The target was a PhnB-like domain-containing protein from Cryobacterium.

Target sequence: MYITNRQNDPPSGVVKLVGSRQVLCRDEGEIDAYWANLSHVPDSEQCGWCKDRFGISWQIIPENMADLTRRPEQIGVMMGQKKIVIEELENA

Starting binder sequence: SFREMMRRAMRESRGESPRAVFREFLRRLREFFIEQMRRIHGDSISDEEIERHFREFMKQKGGEMREEFEEVARELRE

The two are predicted to dock like this:
């Protein structure tokens, strides 16, 4: 079960969730904004995961990620991404 | 890339052969892959489907990951 921050607020605080910290985004703009504000450790970047300046890990993904990762080609693209780029998944 | 996962496998497999360390990296990669697929798809994907996807991913990318693994190992010796 995934628990998400659905409030469309800027990433101003730590969301304490059972199991994981996911940020569901409506589009590329939201992904880019959250990524720019949260990602501070380049070597930790993988499959939408990043690590902030406090060492907390976040996954920044689109709301429709399941629809974008149904085919093997799309899954392979995702596994090679750091920040999720929706267009790359759609064009896979 | 999975460079950090490779580095962690190397650090935590001290004294093991290069082949054994690479196998540990692959074990961790598989666990990560399964976790991401389950997080994204929930109950709409079966364990068998996830395993099939992992096999296809490895068929396509396994060689590249082995080459990168050897590069990371070389970097850590420096």
């Amino acid at each position: 079960m995934y628990i998400t921050n659905r409030q469309n607020d800027p990433p101003s605080g730590v969301v304490k969730l059972v199991g994981s910290r996911q940020v569901l985004c409506r589009d590329e703009g939201e992904i880019d904004a959250y990524w720019a504000n949260l990602s501070h450790v380049p070597d930790s970047e993988q499959c939408g995961w990043c690590k902030d300046r406090f060492g907390i890990s976040w996954q920044i993904i689109p709301e429709n990620m399941a629809d974008l990762t149904r085919r093997p080609e799309q899954i392979g693209v995702m596994m090679g991404q750091k920040k999720i780029v929706i267009e790359e998944l759609e064009n896979a | 890339s999975f460079r950090e996962m490779m580095r962690r496998a190397m650090r935590e497999s001290r004294g093991e052969s290069p082949r054994a360390v690479f196998r540990e990296f692959l074990r961790r990669l598989r666990e990560f892959f399964i976790e991401q697929m389950r997080r994204i798809h929930g109950d709409s994907i079966s364990d068998e489907e996830i395993e099939r996807h992992f096999r296809e991913f490895m068929k396509q990318k396994g060689g590249e990951m082995r080459e990168e693994f050897e590069e990371v190992a070389r970097e850590l010796r420096e």

All structures and outcomes described here were computed predictions, and none was tested by experiment.

## Mutant 1: Q36N/M37F/F57Q

In the binder's second helix, Q36 hydrogen-bonded to target W49 and Q59, and M37 lay against target I75. F57, in the third helix, rested on target M79. After Q36N/M37F/F57Q, the interface was predicted to be far less stable.

The mutant could not be placed reliably on the target. A shortened amide, a bulky ring and the loss of a hydrophobic contact could each have contributed. The starting design remained the running best.

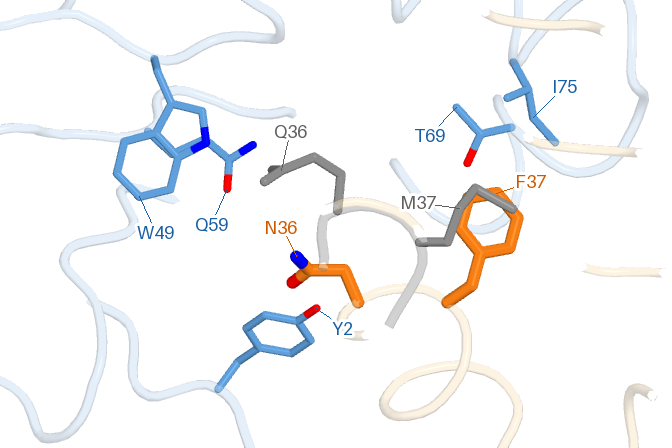
Q36N/M37F laid onto the earlier pose near target W49, Q59 and I75, with old side chains gray, new ones orange and target residues blue. Throughout, dashed lines are the polar contacts of just the one model drawn; some don't hold up in repeat predictions, and the text doesn't count them.

## Mutant 2: R39S

Binder R39, in the second helix, lay against W49 on a target strand. As far as binding went, R39S was predicted to be roughly neutral.

Serine gave up that packing but hydrogen-bonded to target Q22, perhaps an even trade. The running best was unchanged.

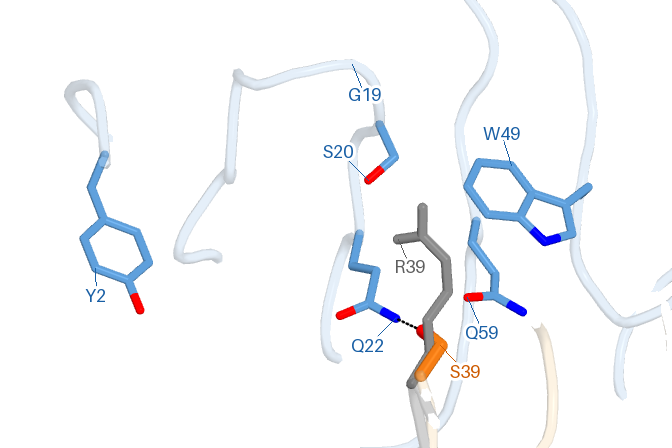
R39S near target Q22, W49 and Q59.

## Mutant 3: F2Q/F33M/R38S

Binder F2, in the first helix, touched target Q46 and M79. In the second helix, F33 covered target I75 and M79, while R38 had no lasting partner. Were the binder to take on F2Q/F33M/R38S, the expected result would be a large loss of binding.

Q2 hydrogen-bonded to the target's M79 backbone, M33 retained the partners of F33, and S38 stayed free. Binder L29 gained contact with M79 as F32 lost it. Removing aromatic rings around this methionine may have loosened the packing, although no single substitution could be blamed. None was kept.

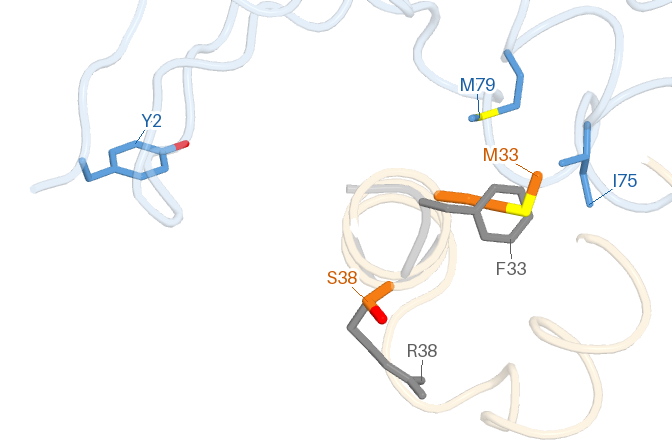
F33M/R38S with target Y2, I75 and M79.

## Mutant 4: F32L

Binder F32, in the second helix, contacted target Q46, C47, W49 and M79. The model suggested that F32L left affinity much lower than before.

Leucine lost W49 but kept the other partners. Binder Q36 gained target C47 and M78, F57 moved from M79 to G76, and F2 lost Q46. In this background, the smaller side chain apparently unsettled the surrounding packing. F32 was retained.

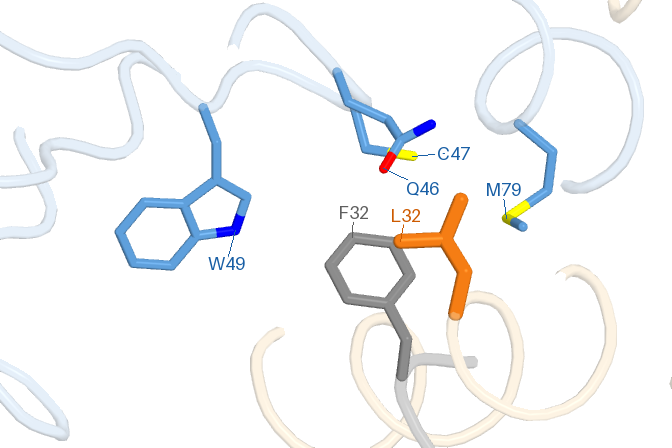
F32L among target Q46, C47, W49 and M79.

## Mutant 5: F32I/R39F/H41Y

Binder F32 and R39 both touched target W49. H41, further along the same helix, lay on target A66 and hydrogen-bonded to the side chain and backbone of T69. F32I/R39F/H41Y rendered the binder far less potent in the prediction.

No dependable pose emerged, so the cause was uncertain. Tyrosine may have been unable to reproduce the histidine's bonding geometry, but the other substitutions could equally have mattered. The mutant was discarded.

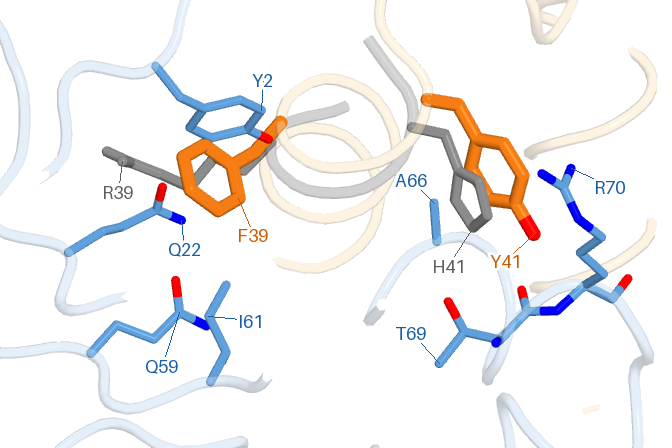
R39F/H41Y laid onto the earlier pose near target Q22, Q59, A66 and T69.

## Mutant 6: F32K/R38Y/R39Y

These substitutions replaced the binder's F32 and R39, which shared target W49, and the unengaged R38. F32K/R38Y/R39Y was evaluated for its predicted effect on binding, and the call was strongly unfavorable.

K32 touched and hydrogen-bonded to target Q46 alone. Y38 found no partner, while Y39 retained W49 and bonded to Q22 through its backbone. The binder's first residues gained contacts with target G80 and K82, including a salt bridge from E4, though F2 lost Q46. These gains probably could not offset a charged lysine at a largely hydrophobic site. The starting design stayed the running best.

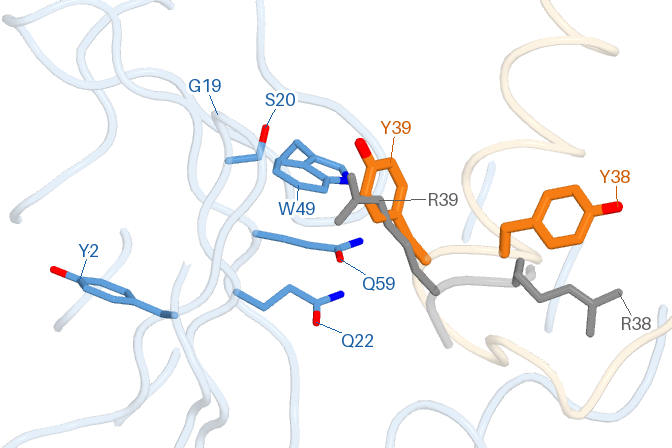
R38Y/R39Y near target Q22, W49 and Q59.

## Mutant 7: Q36T

Binder Q36 reached from the second helix to hydrogen-bond with W49 and Q59 on the target's strands. The modelled interface after Q36T was more stable.

Threonine kept the bond to W49, gave up Q59 and packed against target M78. The pose shifted: the backbone of binder R39 bonded to target Q22, while F32 lost M79 and H53 lost P72. Threonine's hydroxyl and methyl groups plausibly suited a site with both polar and hydrophobic neighbors. This mutant became the running best.

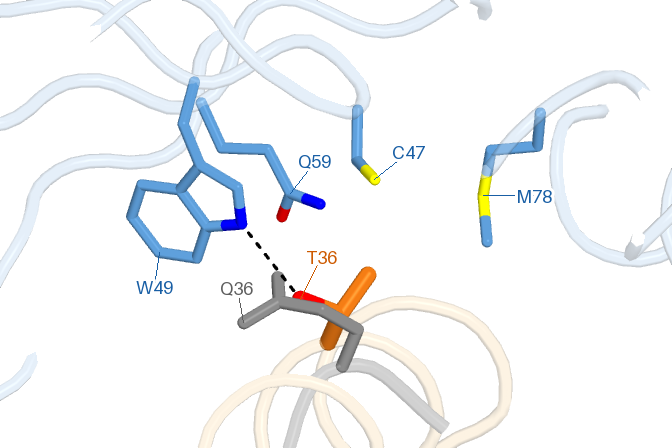
Q36T among target C47, W49, Q59 and M78.

## Mutant 8: E56H/F57Y/Q60E

In the binder's third helix, E56 touched target P72, F57 touched M79, and Q60 had no persistent contact. For binding to the target, E56H/F57Y/Q60E was predicted to be beneficial.

H56 and Y57 kept their predecessors' partners, E60 remained free, and binder H53 regained P72. A histidine ring may have fitted against proline better than a carboxylate did, but the individual contributions were not separated. All three substitutions joined Q36T in the running best.

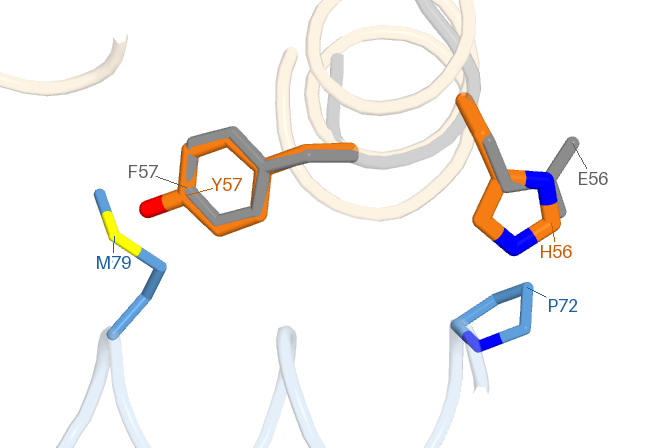
E56H/F57Y beside target P72 and M79.

## Mutant 9: R23Q/F32L/R39S

Binder R23, in the second helix, made no stable target contact. F32 now touched target Q46, C47 and W49, while R39 lay on W49 and bonded to Q22 through its backbone. Were the binder to adopt R23Q/F32L/R39S, little change in binding would be expected.

Q23 stayed free and L32 again lost W49. S39 kept the arginine's contacts and added hydrogen bonds to target Q22 and Q59. Binder E35 gained W49 and Y57 gained G76, while H53 lost P72. The cost of F32L therefore seemed to depend on context, perhaps being offset here by the new contacts around W49. The running best stood.

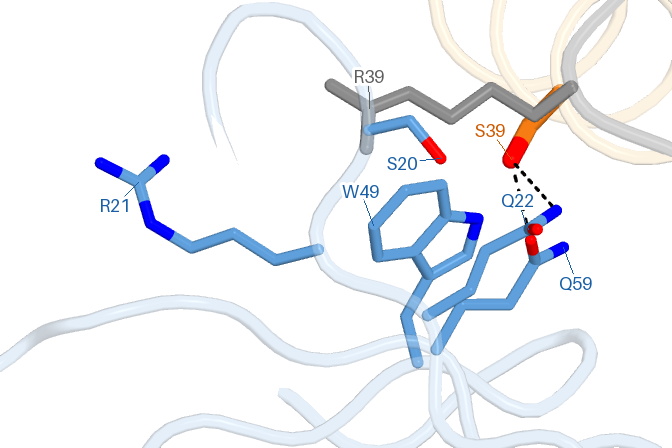
R39S near target Q22, W49 and Q59.

## Mutant 10: F33H/R39V/Y57R

Binder F33 covered target I75 and M79, Y57 also touched M79, and R39 engaged Q22 and W49. The model suggested that F33H/R39V/Y57R left affinity far lower.

H33 only grazed M79, and R57 only grazed G76 and M79. V39 kept the backbone bond but lost W49, while binder H41 added packing on T69. The likeliest explanation was that more polar side chains served the target's hydrophobic helix poorly. The substitutions were dropped.

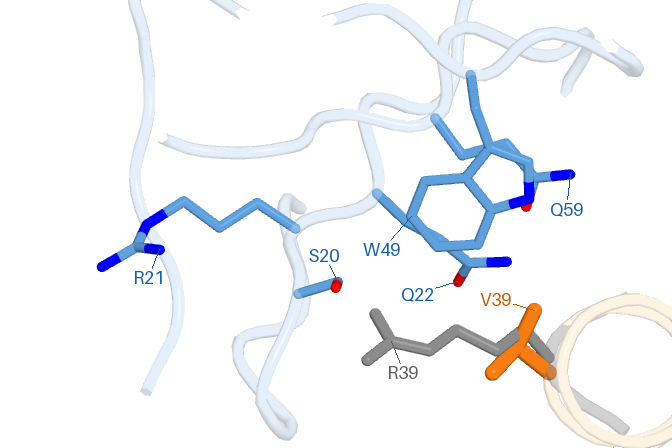
R39V near target Q22, W49 and Q59.

## Mutant 11: S1N/L29Y/I40D

The backbone of the binder's terminal S1 bonded to target Q46. In the second helix, L29 brushed target M79, and I40 nestled against M65, A66 and M78. S1N/L29Y/I40D rendered the binder much less potent, according to the model.

The mutant had no trustworthy pose. Burying aspartate among nonpolar side chains would be costly, making I40D a plausible but unproven cause. The running best was retained.

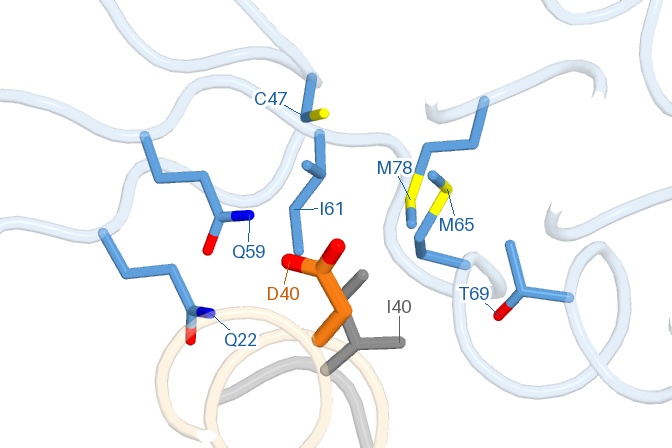
I40D laid onto the earlier pose near target I61, M65 and M78.

## Mutant 12: H41F

Binder H41 rested on target A66 and hydrogen-bonded to T69 in the adjoining loop. When H41F was evaluated for binding, the computed verdict was unfavorable.

Phenylalanine packed against both residues but could not form the hydrogen bonds, and binder H53 lost P72. The site appeared to need the histidine's ring nitrogens as well as its shape, and H41 was kept.

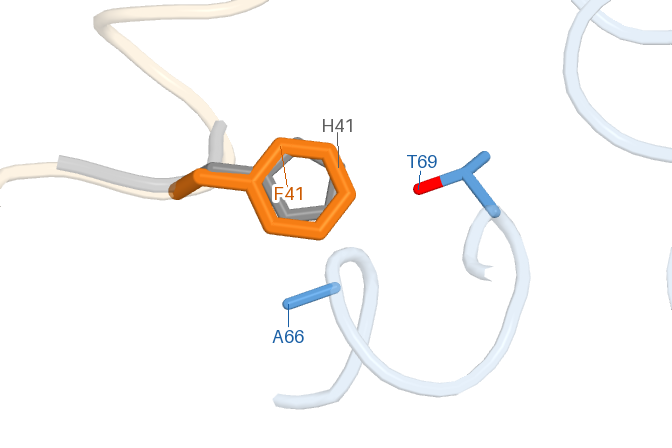
H41F beside target A66 and T69.

## Mutant 13: E78Q

E78, the binder's last residue, had no regular contact with the target. After E78Q, the interface was predicted to be about as stable as before.

Glutamine was likewise unengaged, so removing the charge probably mattered little. It was not carried forward.

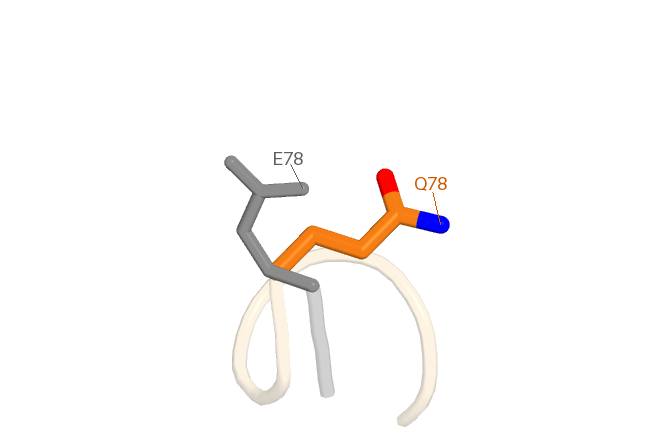
E78Q, with no target residue close enough to be drawn.

## Mutant 14: E4N

Binder E4, in the first helix, touched target D43, placing like charges close together. As far as predicted binding went, E4N was essentially neutral.

Asparagine removed the charge pairing, kept the packing and bonded to the D43 backbone. The contacts did not explain why no gain followed. The running best kept E4.

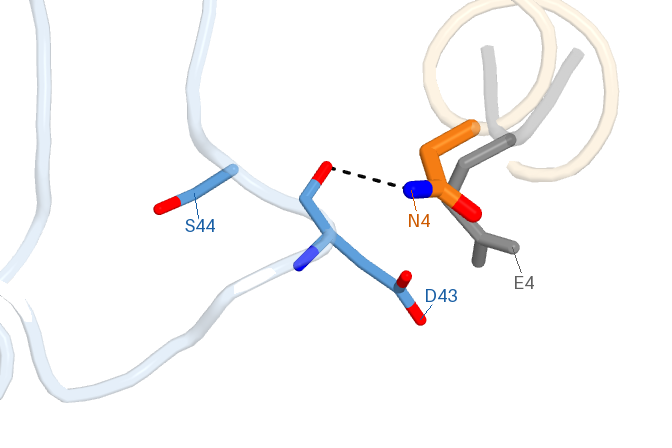
E4N beside target D43 and S44.

## Mutant 15: F2L/R23Q/R39S

Binder F2 lay against target Q46 and M79, R23 had no partner, and R39 engaged Q22 and W49. Were the binder to acquire F2L/R23Q/R39S, binding would be expected to stay much the same.

L2 exchanged its packing for a backbone bond to Q46, and binder S1 formed backbone bonds with target D43 and E45. Q23 remained free, while S39 lost W49 but added bonds to Q22 and Q59. Hydrogen bonding may have balanced the lost packing. The running best did not change.

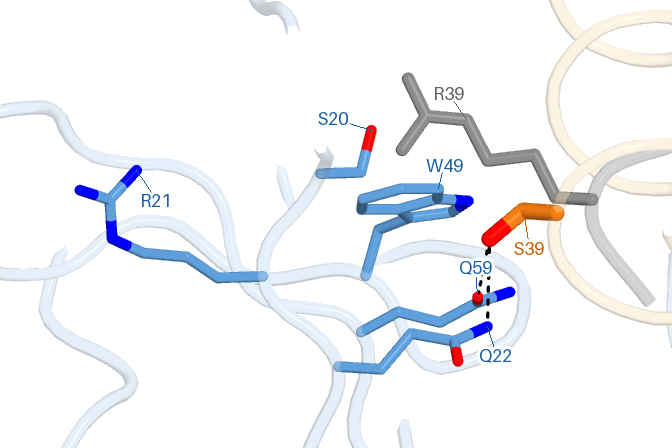
R39S near target Q22, W49 and Q59.

## Mutant 16: F33V

Binder F33 spanned I75 and M79 on a target helix. The model suggested that F33V left affinity much lower than before.

Valine touched M79 but no longer reached I75. Because this substitution stood alone, it implied that hydrophobicity was insufficient here without the size and shape of the ring. F33 was retained.

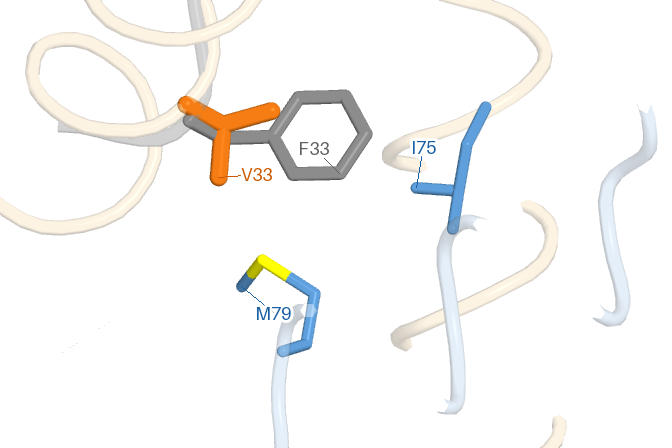
F33V beside target I75 and M79.

## The design and its target

The best design overall was mutant 8, which carried Q36T/E56H/F57Y/Q60E. It was predicted to bind better than the starting design, with a confidently modelled interface.

Final binder sequence: SFREMMRRAMRESRGESPRAVFREFLRRLREFFIETMRRIHGDSISDEEIERHFRHYMKEKGGEMREEFEEVARELRE

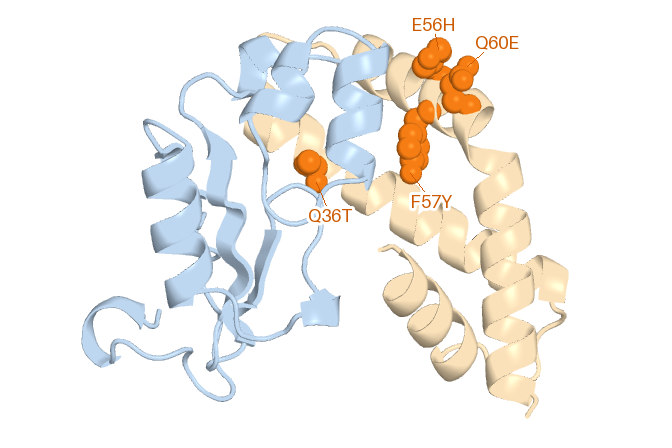
The final complex, with the target pale blue, the binder pale orange and the side chains that differed from the start as orange spheres.

The predictions favored an interface carried by the binder's second helix. They called for a large aromatic at position 33 across target I75 and M79, threonine at 36 between W49 and M78, and hydrogen-bonding histidine at 41 beside T69. Phenylalanine was the safest choice at 32, with leucine tolerated only in one combination. Hydrophobic I40 against M65, A66 and M78 also appeared worth keeping, although it was never varied alone.

In the third helix, the predictions favored H56 on target P72 and Y57 on M79, as a set with E60. Binder positions 4, 39 and 78 accepted neutral polar replacements without a clear gain. The changes to avoid were shrinking F33, removing hydrogen bonding at 41 and, on the evidence of combined substitutions, placing charges at 32, 40 or 57 against the target's hydrophobic surface.